# Side-chain changes in a minibinder against DsrE

The target is the sulfur reduction protein DsrE from Erysipelothrix.

Target sequence: MKTVFHVNDVQNLDAAVANIENLLVFEPIEQIILVINGPAIKVVKDSPQIVKLVAMEKVTVYACNNAMKAHDIDYVLEGVKVVPAGVYSLTQLQLTGFAYIKP

Starting minibinder sequence: SAERRMDERAEIVIRQVRQVFEELASGLSKEEAERIGDRALRKAKRAYEKKKREVLASGDPEAIEAFADDSRDFLRALMRAIYEEIERAESQ

In silico complex, binder last:
Amino acid sequence: MKTVFHVNDVQNLDAAVANIENLLVFEPIEQIILVINGPAIKVVKDSPQIVKLVAMEKVTVYACNNAMKAHDIDYVLEGVKVVPAGVYSLTQLQLTGFAYIKP
Amino acid sequence: SAERRMDERAEIVIRQVRQVFEELASGLSKEEAERIGDRALRKAKRAYEKKKREVLASGDPEAIEAFADDSRDFLRALMRAIYEEIERAESQ
């Protein structure tokens, strides 16, 4: 089973992390991706929660490059993957069998 | 070189995790936090350096480049060591 989480508001990041942790206790979960865009994009350069997430074996964090440009973010934490457009990634992931969760 | 990139990325990981460690260890004295941080770092670096030597000795260009381009194994090892050291300190 594969799940994509979408965070575009900083206020929902803590909930996203908690939901990811709760989901990872289930054996069928093989991959989780967190896509960050919108005003929440600022977290990808320095948030302790993102450092925590990228350390999780089944978890990958995607940073939307368009959002980074819009908010003058030119650096991401180690382990974060920059993608051209967060919404394109969300579309492709859902079309390939990822369940979508927006905390 | 690939080895230089491995060393540079390991340094970036250490700096990145140090930020999180300060929050995780905020309930400890400065001296306790320093001891725990040093111990966790030594444990994770030993594991990382062992893997680095194995990959370099393999002579496999694809394995070498993959290891040099992906620091997540070291990041995970360091975070695991930190959680272990904090748990040990709390059980005393």

Every structure and binding outcome here is a computed prediction rather than a measurement.

## Q16N/R72E

The starting design is the first reference. Its Gln16, in helix 1, lies against target Val51, Leu77 and Glu78 and hydrogen-bonds to the Glu78 backbone. Its Arg72, in helix 4, touches target Gly79 and bonds to the backbone of target Val59.

The mutant underperforms badly in silico and cannot be placed reliably on the target. Asparagine may be too short to reach, and glutamate cannot donate arginine's hydrogen bond, but their effects are inseparable.

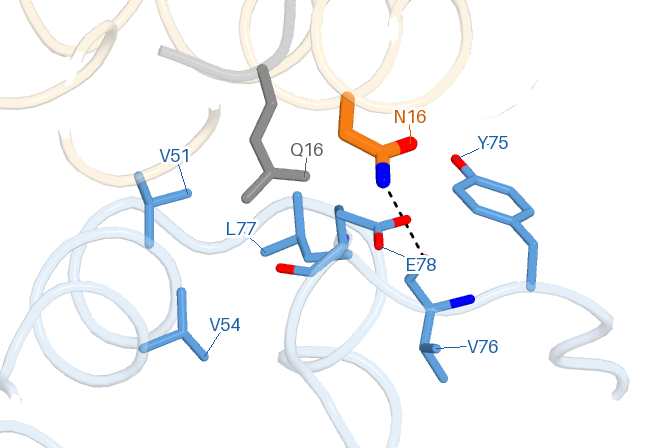
Q16N beside target Val51, Leu77 and Glu78, with the old side chain gray, the new one orange and target residues blue. In every panel, a dashed line is a polar contact in that particular model; the discussion ignores those that don't recur across predictions.

## S71K/L75F

In binder helix 4, Ser71 hydrogen-bonds to target Glu78, and Leu75 rests on target Val54 and Ala55. Predicted affinity is far lower, with no dependable binding orientation. Both replacements are larger, so either could crowd the helix off the surface.

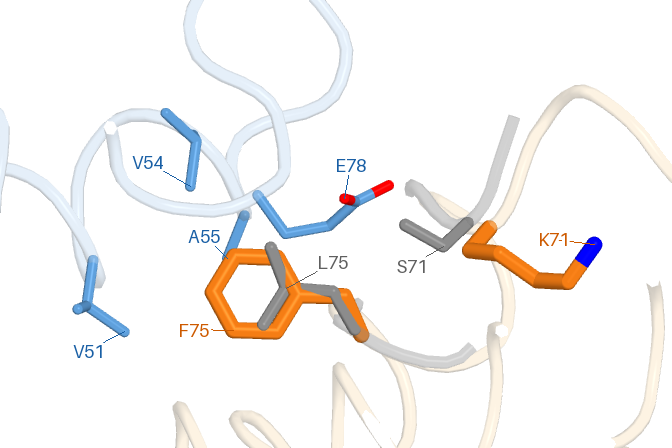
S71K/L75F with target Val51, Val54, Ala55 and Glu78.

## R9K/L24E

In binder helix 1, Arg9 forms a salt bridge with target Glu78, while Leu24 has no consistent target partner. This mutant comes out ahead in the prediction and becomes the reference. Lys9 keeps the bridge and also lies against Glu78, and binder Glu24 grazes target Lys52. Closer packing, complementary charge or both may account for the gain.

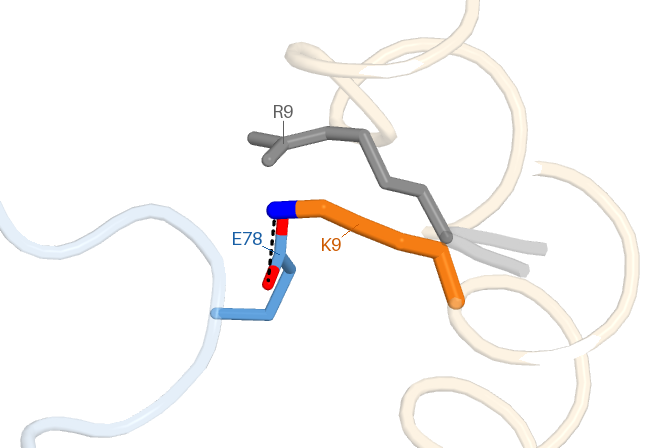
R9K beside target Glu78.

## K9L/V20L

Binder Lys9 pairs with target Glu78, and Val20, further along helix 1, covers target Pro48 and Val51. Leucine at both sites is predicted to be severely damaging, and the modelled complex is uncertain. The salt bridge is necessarily lost, and the larger residue at position 20 may also fit poorly.

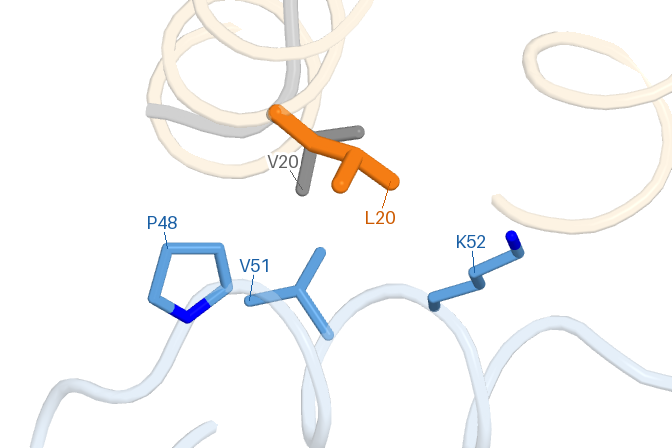
V20L with target Pro48, Val51 and Lys52.

## L75Y/R76H

Binder Leu75 sits on target Val54 and Ala55. Its neighbor Arg76 touches target Ala55 and Glu57, hydrogen-bonding to the latter's backbone. The mutant falls far behind in the prediction, leaving no trustworthy contacts to inspect. Tyrosine may be too bulky for this nonpolar patch, while histidine lacks arginine's reach and most of its charge.

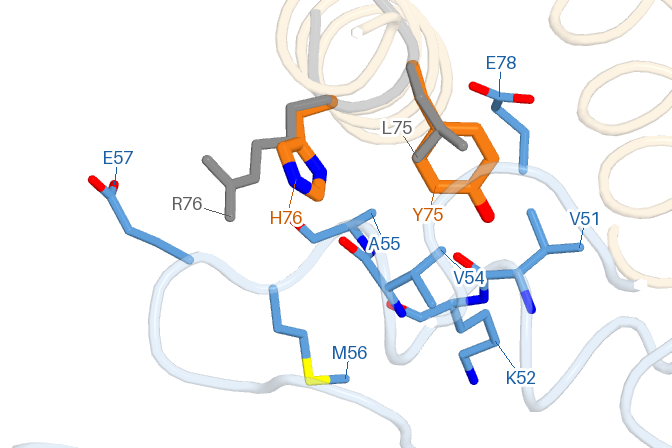
L75Y/R76H overlaid on the reference's pose, with target Val54, Ala55 and Glu57.

## Q19P/S71G

Binder Gln19, in helix 1, only brushes target Asp46 and Pro48, whereas binder Ser71 hydrogen-bonds to target Glu78. The mutant outperforms the reference in silico, and both changes are carried forward.

Pro19 remains marginal at Pro48, and Gly71 bonds to Glu78 through its own backbone. Removing the side chain plausibly allows a closer approach, although binder Asp70 now sits near the like charge of Glu78. Proline usually strains a helix, and its contribution here is unresolved.

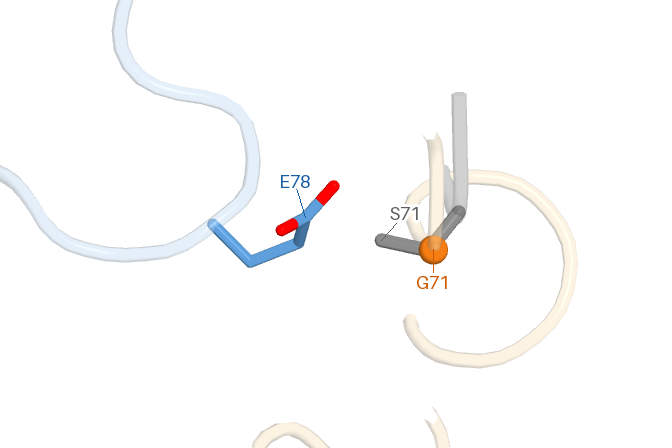
S71G beside target Glu78.

## R76K/Y83E

In binder helix 4, Arg76 now rests on target Ala55, and Tyr83 skims target Lys52. Predicted affinity is lower for this pair. Lys76 keeps the Ala55 contact and adds a salt bridge to target Glu57, while Glu83 finds no lasting partner. The contacts do not readily explain the decline, but a new salt bridge clearly does not guarantee a better prediction.

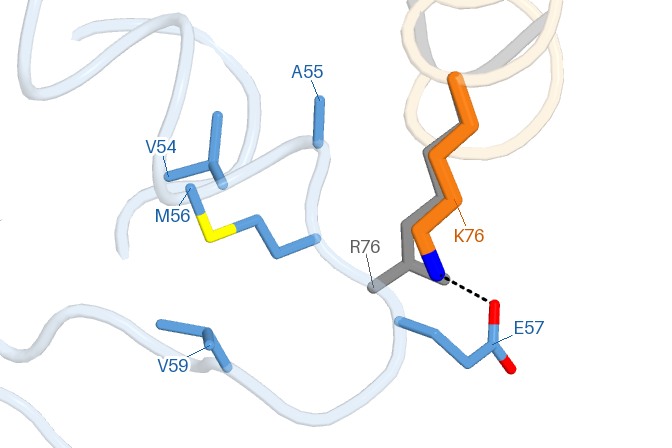
R76K with target Ala55, Met56 and Glu57.

## R72Q/R76Y

The binder's Arg72 and Arg76 touch target Gly79 and Ala55, respectively. Replacing both is predicted to be highly damaging. Contact nevertheless persists: Gln72 hydrogen-bonds to the backbone of target Val54, and Tyr76 lies on target Ala55 and Glu57. The cost may come from removing two positive charges near the target's glutamates.

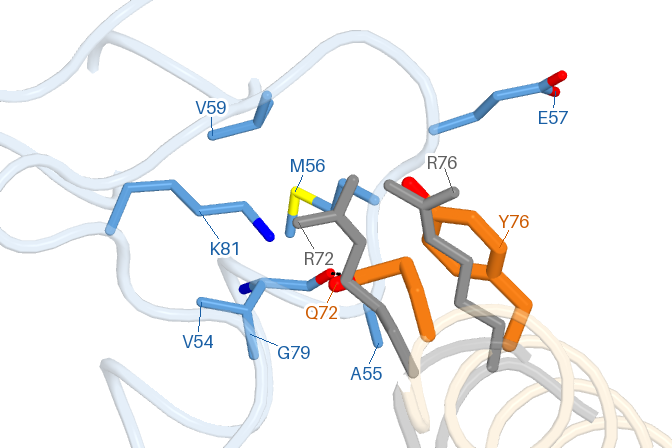
R72Q/R76Y with target Val54, Ala55, Glu57 and Gly79.

## E24M/G71D

In the current reference, Glu24 forms a salt bridge with target Lys52, and the Gly71 backbone bonds to target Glu78. The mutant underperforms in silico by a wide margin.

Met24 makes no stable target contact. Asp71 bonds to the backbone of target Gly79 but presses its negative charge against Glu78, even as binder Asp70 ceases to be close. Repulsion and the lost bridge probably both contribute.

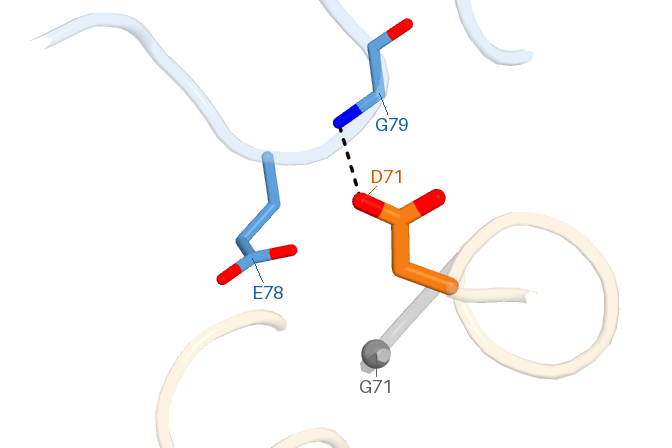
G71D with target Glu78 and Gly79.

## R72L/R76G

These changes again replace binder Arg72, against target Gly79, and binder Arg76, against target Ala55. Predicted affinity is much lower, and no convincing arrangement of the complex emerges. Glycine removes all side-chain contact at position 76 and may loosen helix 4, though this mutant alone cannot apportion the loss.

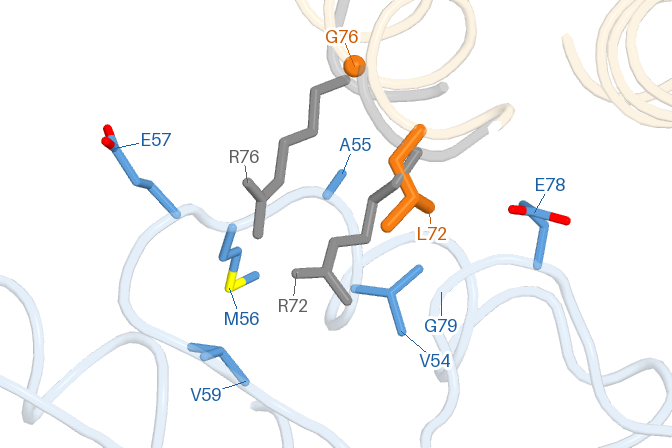
R72L/R76G overlaid on the reference's pose, with target Val54, Ala55, Glu57 and Gly79.

## D69E/M79G

Binder Asp69, in helix 3, scarcely reaches target Glu78, while binder Met79, in helix 4, lies across target Lys52 and Ala55. This pair comes out far behind in the prediction.

Glu69 stays peripheral, Gly79 retains only a trace of contact with Ala55, and binder Val20 loses Lys52. Binder Arg76 gains bonds to the target backbone at Met56 and Val59, and binder Arg80 bridges to target Glu57. These polar gains apparently cannot replace methionine's packing or its support of the helix.

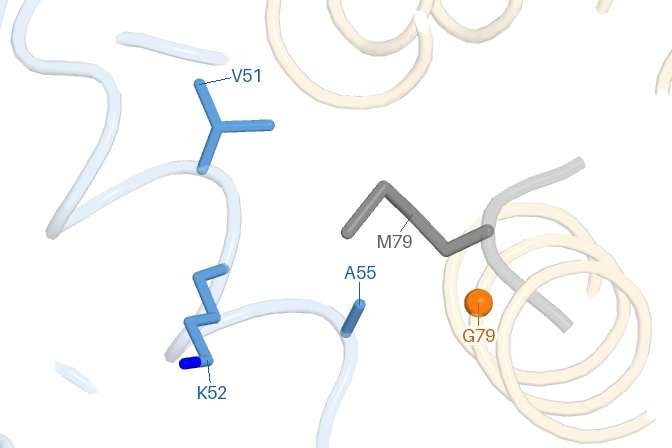
M79G with target Val51, Lys52 and Ala55.

## V20I/R76N

Binder Val20 nestles among target Pro48, Val51 and Lys52, and binder Arg76 meets target Ala55. The changes are predicted to be very damaging, and the binder's placement is uncertain. Isoleucine may overfill a snug site, or the short, neutral asparagine may fail to stand in for arginine.

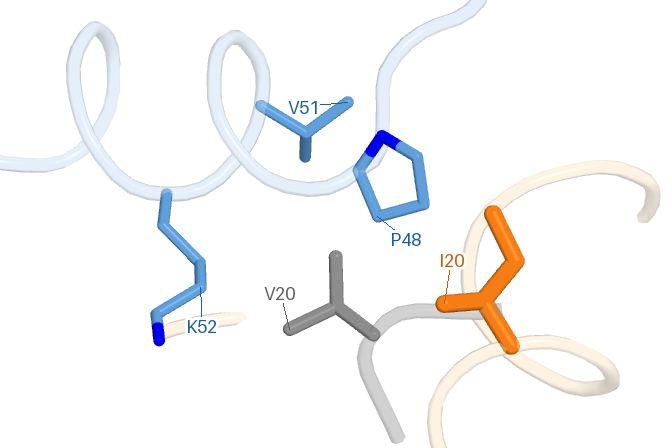
V20I overlaid on the reference's pose, with target Pro48, Val51 and Lys52.

## K9R/G71S

This mutant restores two starting residues in place of binder Lys9 and Gly71, which both engage target Glu78. It underperforms the reference in silico.

Arg9 keeps the salt bridge without lysine's packing, and Ser71 hydrogen-bonds to Glu78. Elsewhere, binder Val13 meets Glu78, binder Arg76 bridges to target Glu57, and the charge conflict at binder Asp70 disappears. A decline despite these apparent benefits suggests that Lys9, Gly71 or both suit Glu78 better.

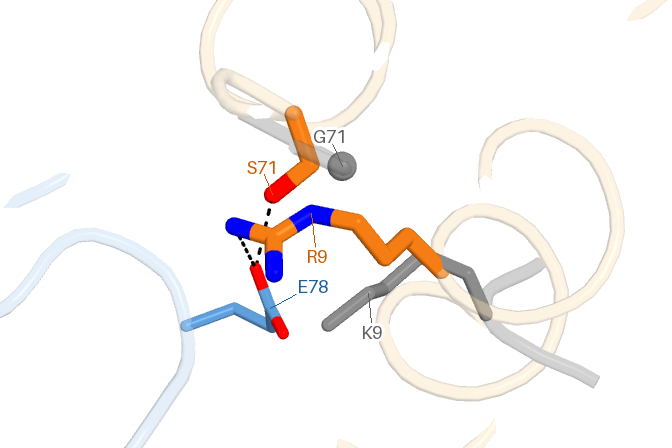
K9R/G71S around target Glu78.

## V17L/L75M

Binder Val17, in helix 1, makes glancing contact with target Val51, while binder Leu75 touches target Val54, Ala55 and Glu78. The mutant comes out behind in the prediction. Both new residues keep those partners, but binder Val20 loses target Pro48, and binder Glu24 and Met79 both lose target Lys52. Either change may have nudged the helices out of position.

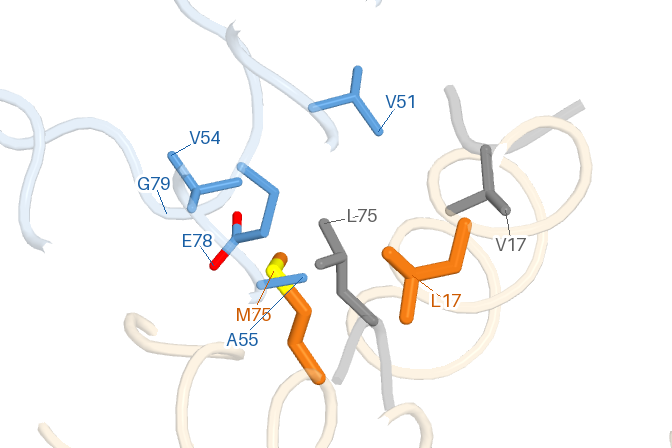
V17L/L75M with target Val51, Val54, Ala55 and Glu78.

## D69E/R72L

Binder Asp69 lies at the fringe of target Glu78, and binder Arg72 rests on target Gly79. Predicted affinity is higher, making this mutant the reference.

Glu69 remains marginal, but Leu72 contacts target Val54 as well as Gly79. Binder Arg76 gains hydrogen bonds to the target backbone at Val54 and Met56, and binder Val13 reaches Glu78. Leucine's nonpolar packing is the likelier cause, although neither change is tested alone. Both appeared earlier alongside glycine substitutions, which now suggests that R76G and M79G drove those losses.

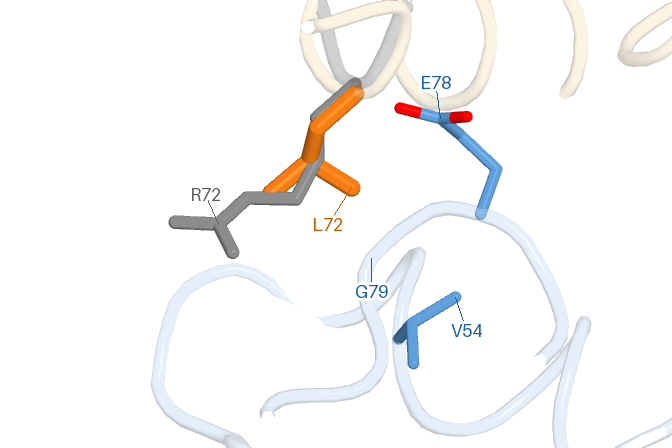
R72L with target Val54, Glu78 and Gly79.

## L72Y/M79Y

Binder Leu72 spans target Val54 and Gly79, and binder Met79 spans target Lys52 and Ala55. With two tyrosines, predicted affinity is far lower.

Tyr72 keeps only target Gly79, and Tyr79 only target Ala55. Binder Val20 loses target Lys52, binder Gln16 gains target Val51, and binder Arg76 trades its backbone bond at target Val54 for one at Glu57. The rigid rings probably follow this surface less closely than aliphatic chains do.

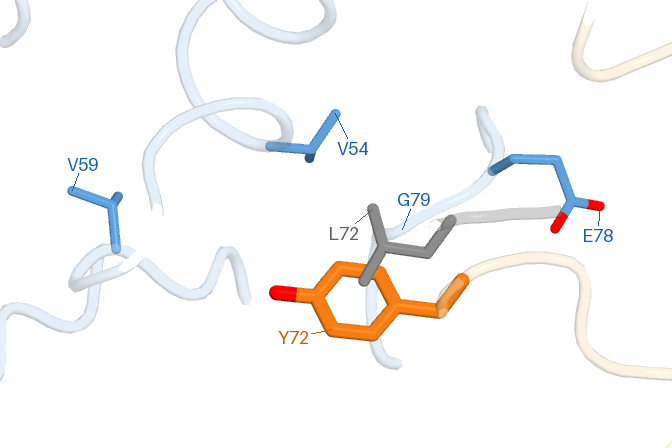
L72Y with target Val54, Val59, Glu78 and Gly79.

## R9K/Q19P/L24E/D69E/S71G/R72L

The best design overall carries these changes. It greatly outperforms the starting design in silico, and its interface is modelled with confidence.

Final sequence: SAERRMDEKAEIVIRQVRPVFEEEASGLSKEEAERIGDRALRKAKRAYEKKKREVLASGDPEAIEAFAEDGLDFLRALMRAIYEEIERAESQ

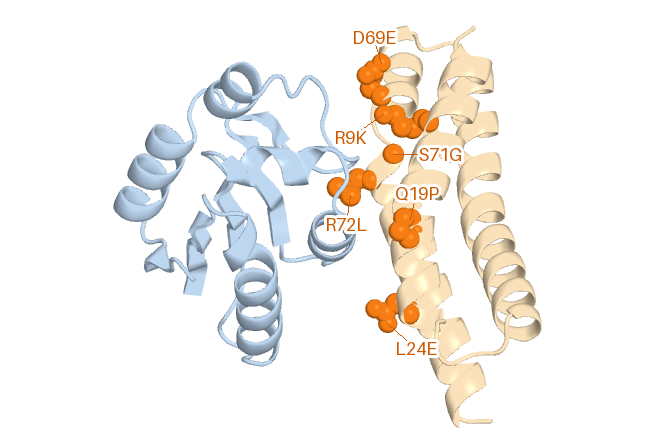
The final complex, with the target pale blue, the binder pale orange and side chains that differ from the start as orange spheres.

Against DsrE, the predictions favor a binder that surrounds target Glu78. Binder Lys9 supplies a positive charge, Val13 packing, Gln16 a hydrogen bond to the backbone, and Gly71 room for a close approach.

They also favor medium-sized aliphatic side chains on the adjoining surface: binder Val20 on target Pro48, Val51 and Lys52, binder Leu72 and Leu75 around target Val54, and binder Met79 on target Lys52 and Ala55. Arginine is preferred at binder position 76, where it can donate hydrogen bonds to the target backbone, and every mutant replacing it has lower predicted affinity.

The predictions argue against aromatic rings at binder positions 72, 75, 76 and 79, glycine at 76 or 79, a charged residue at 71, enlargement at 20 and loss of the charge at 9. Because all changes were made in pairs, these preferences for single positions remain inferences.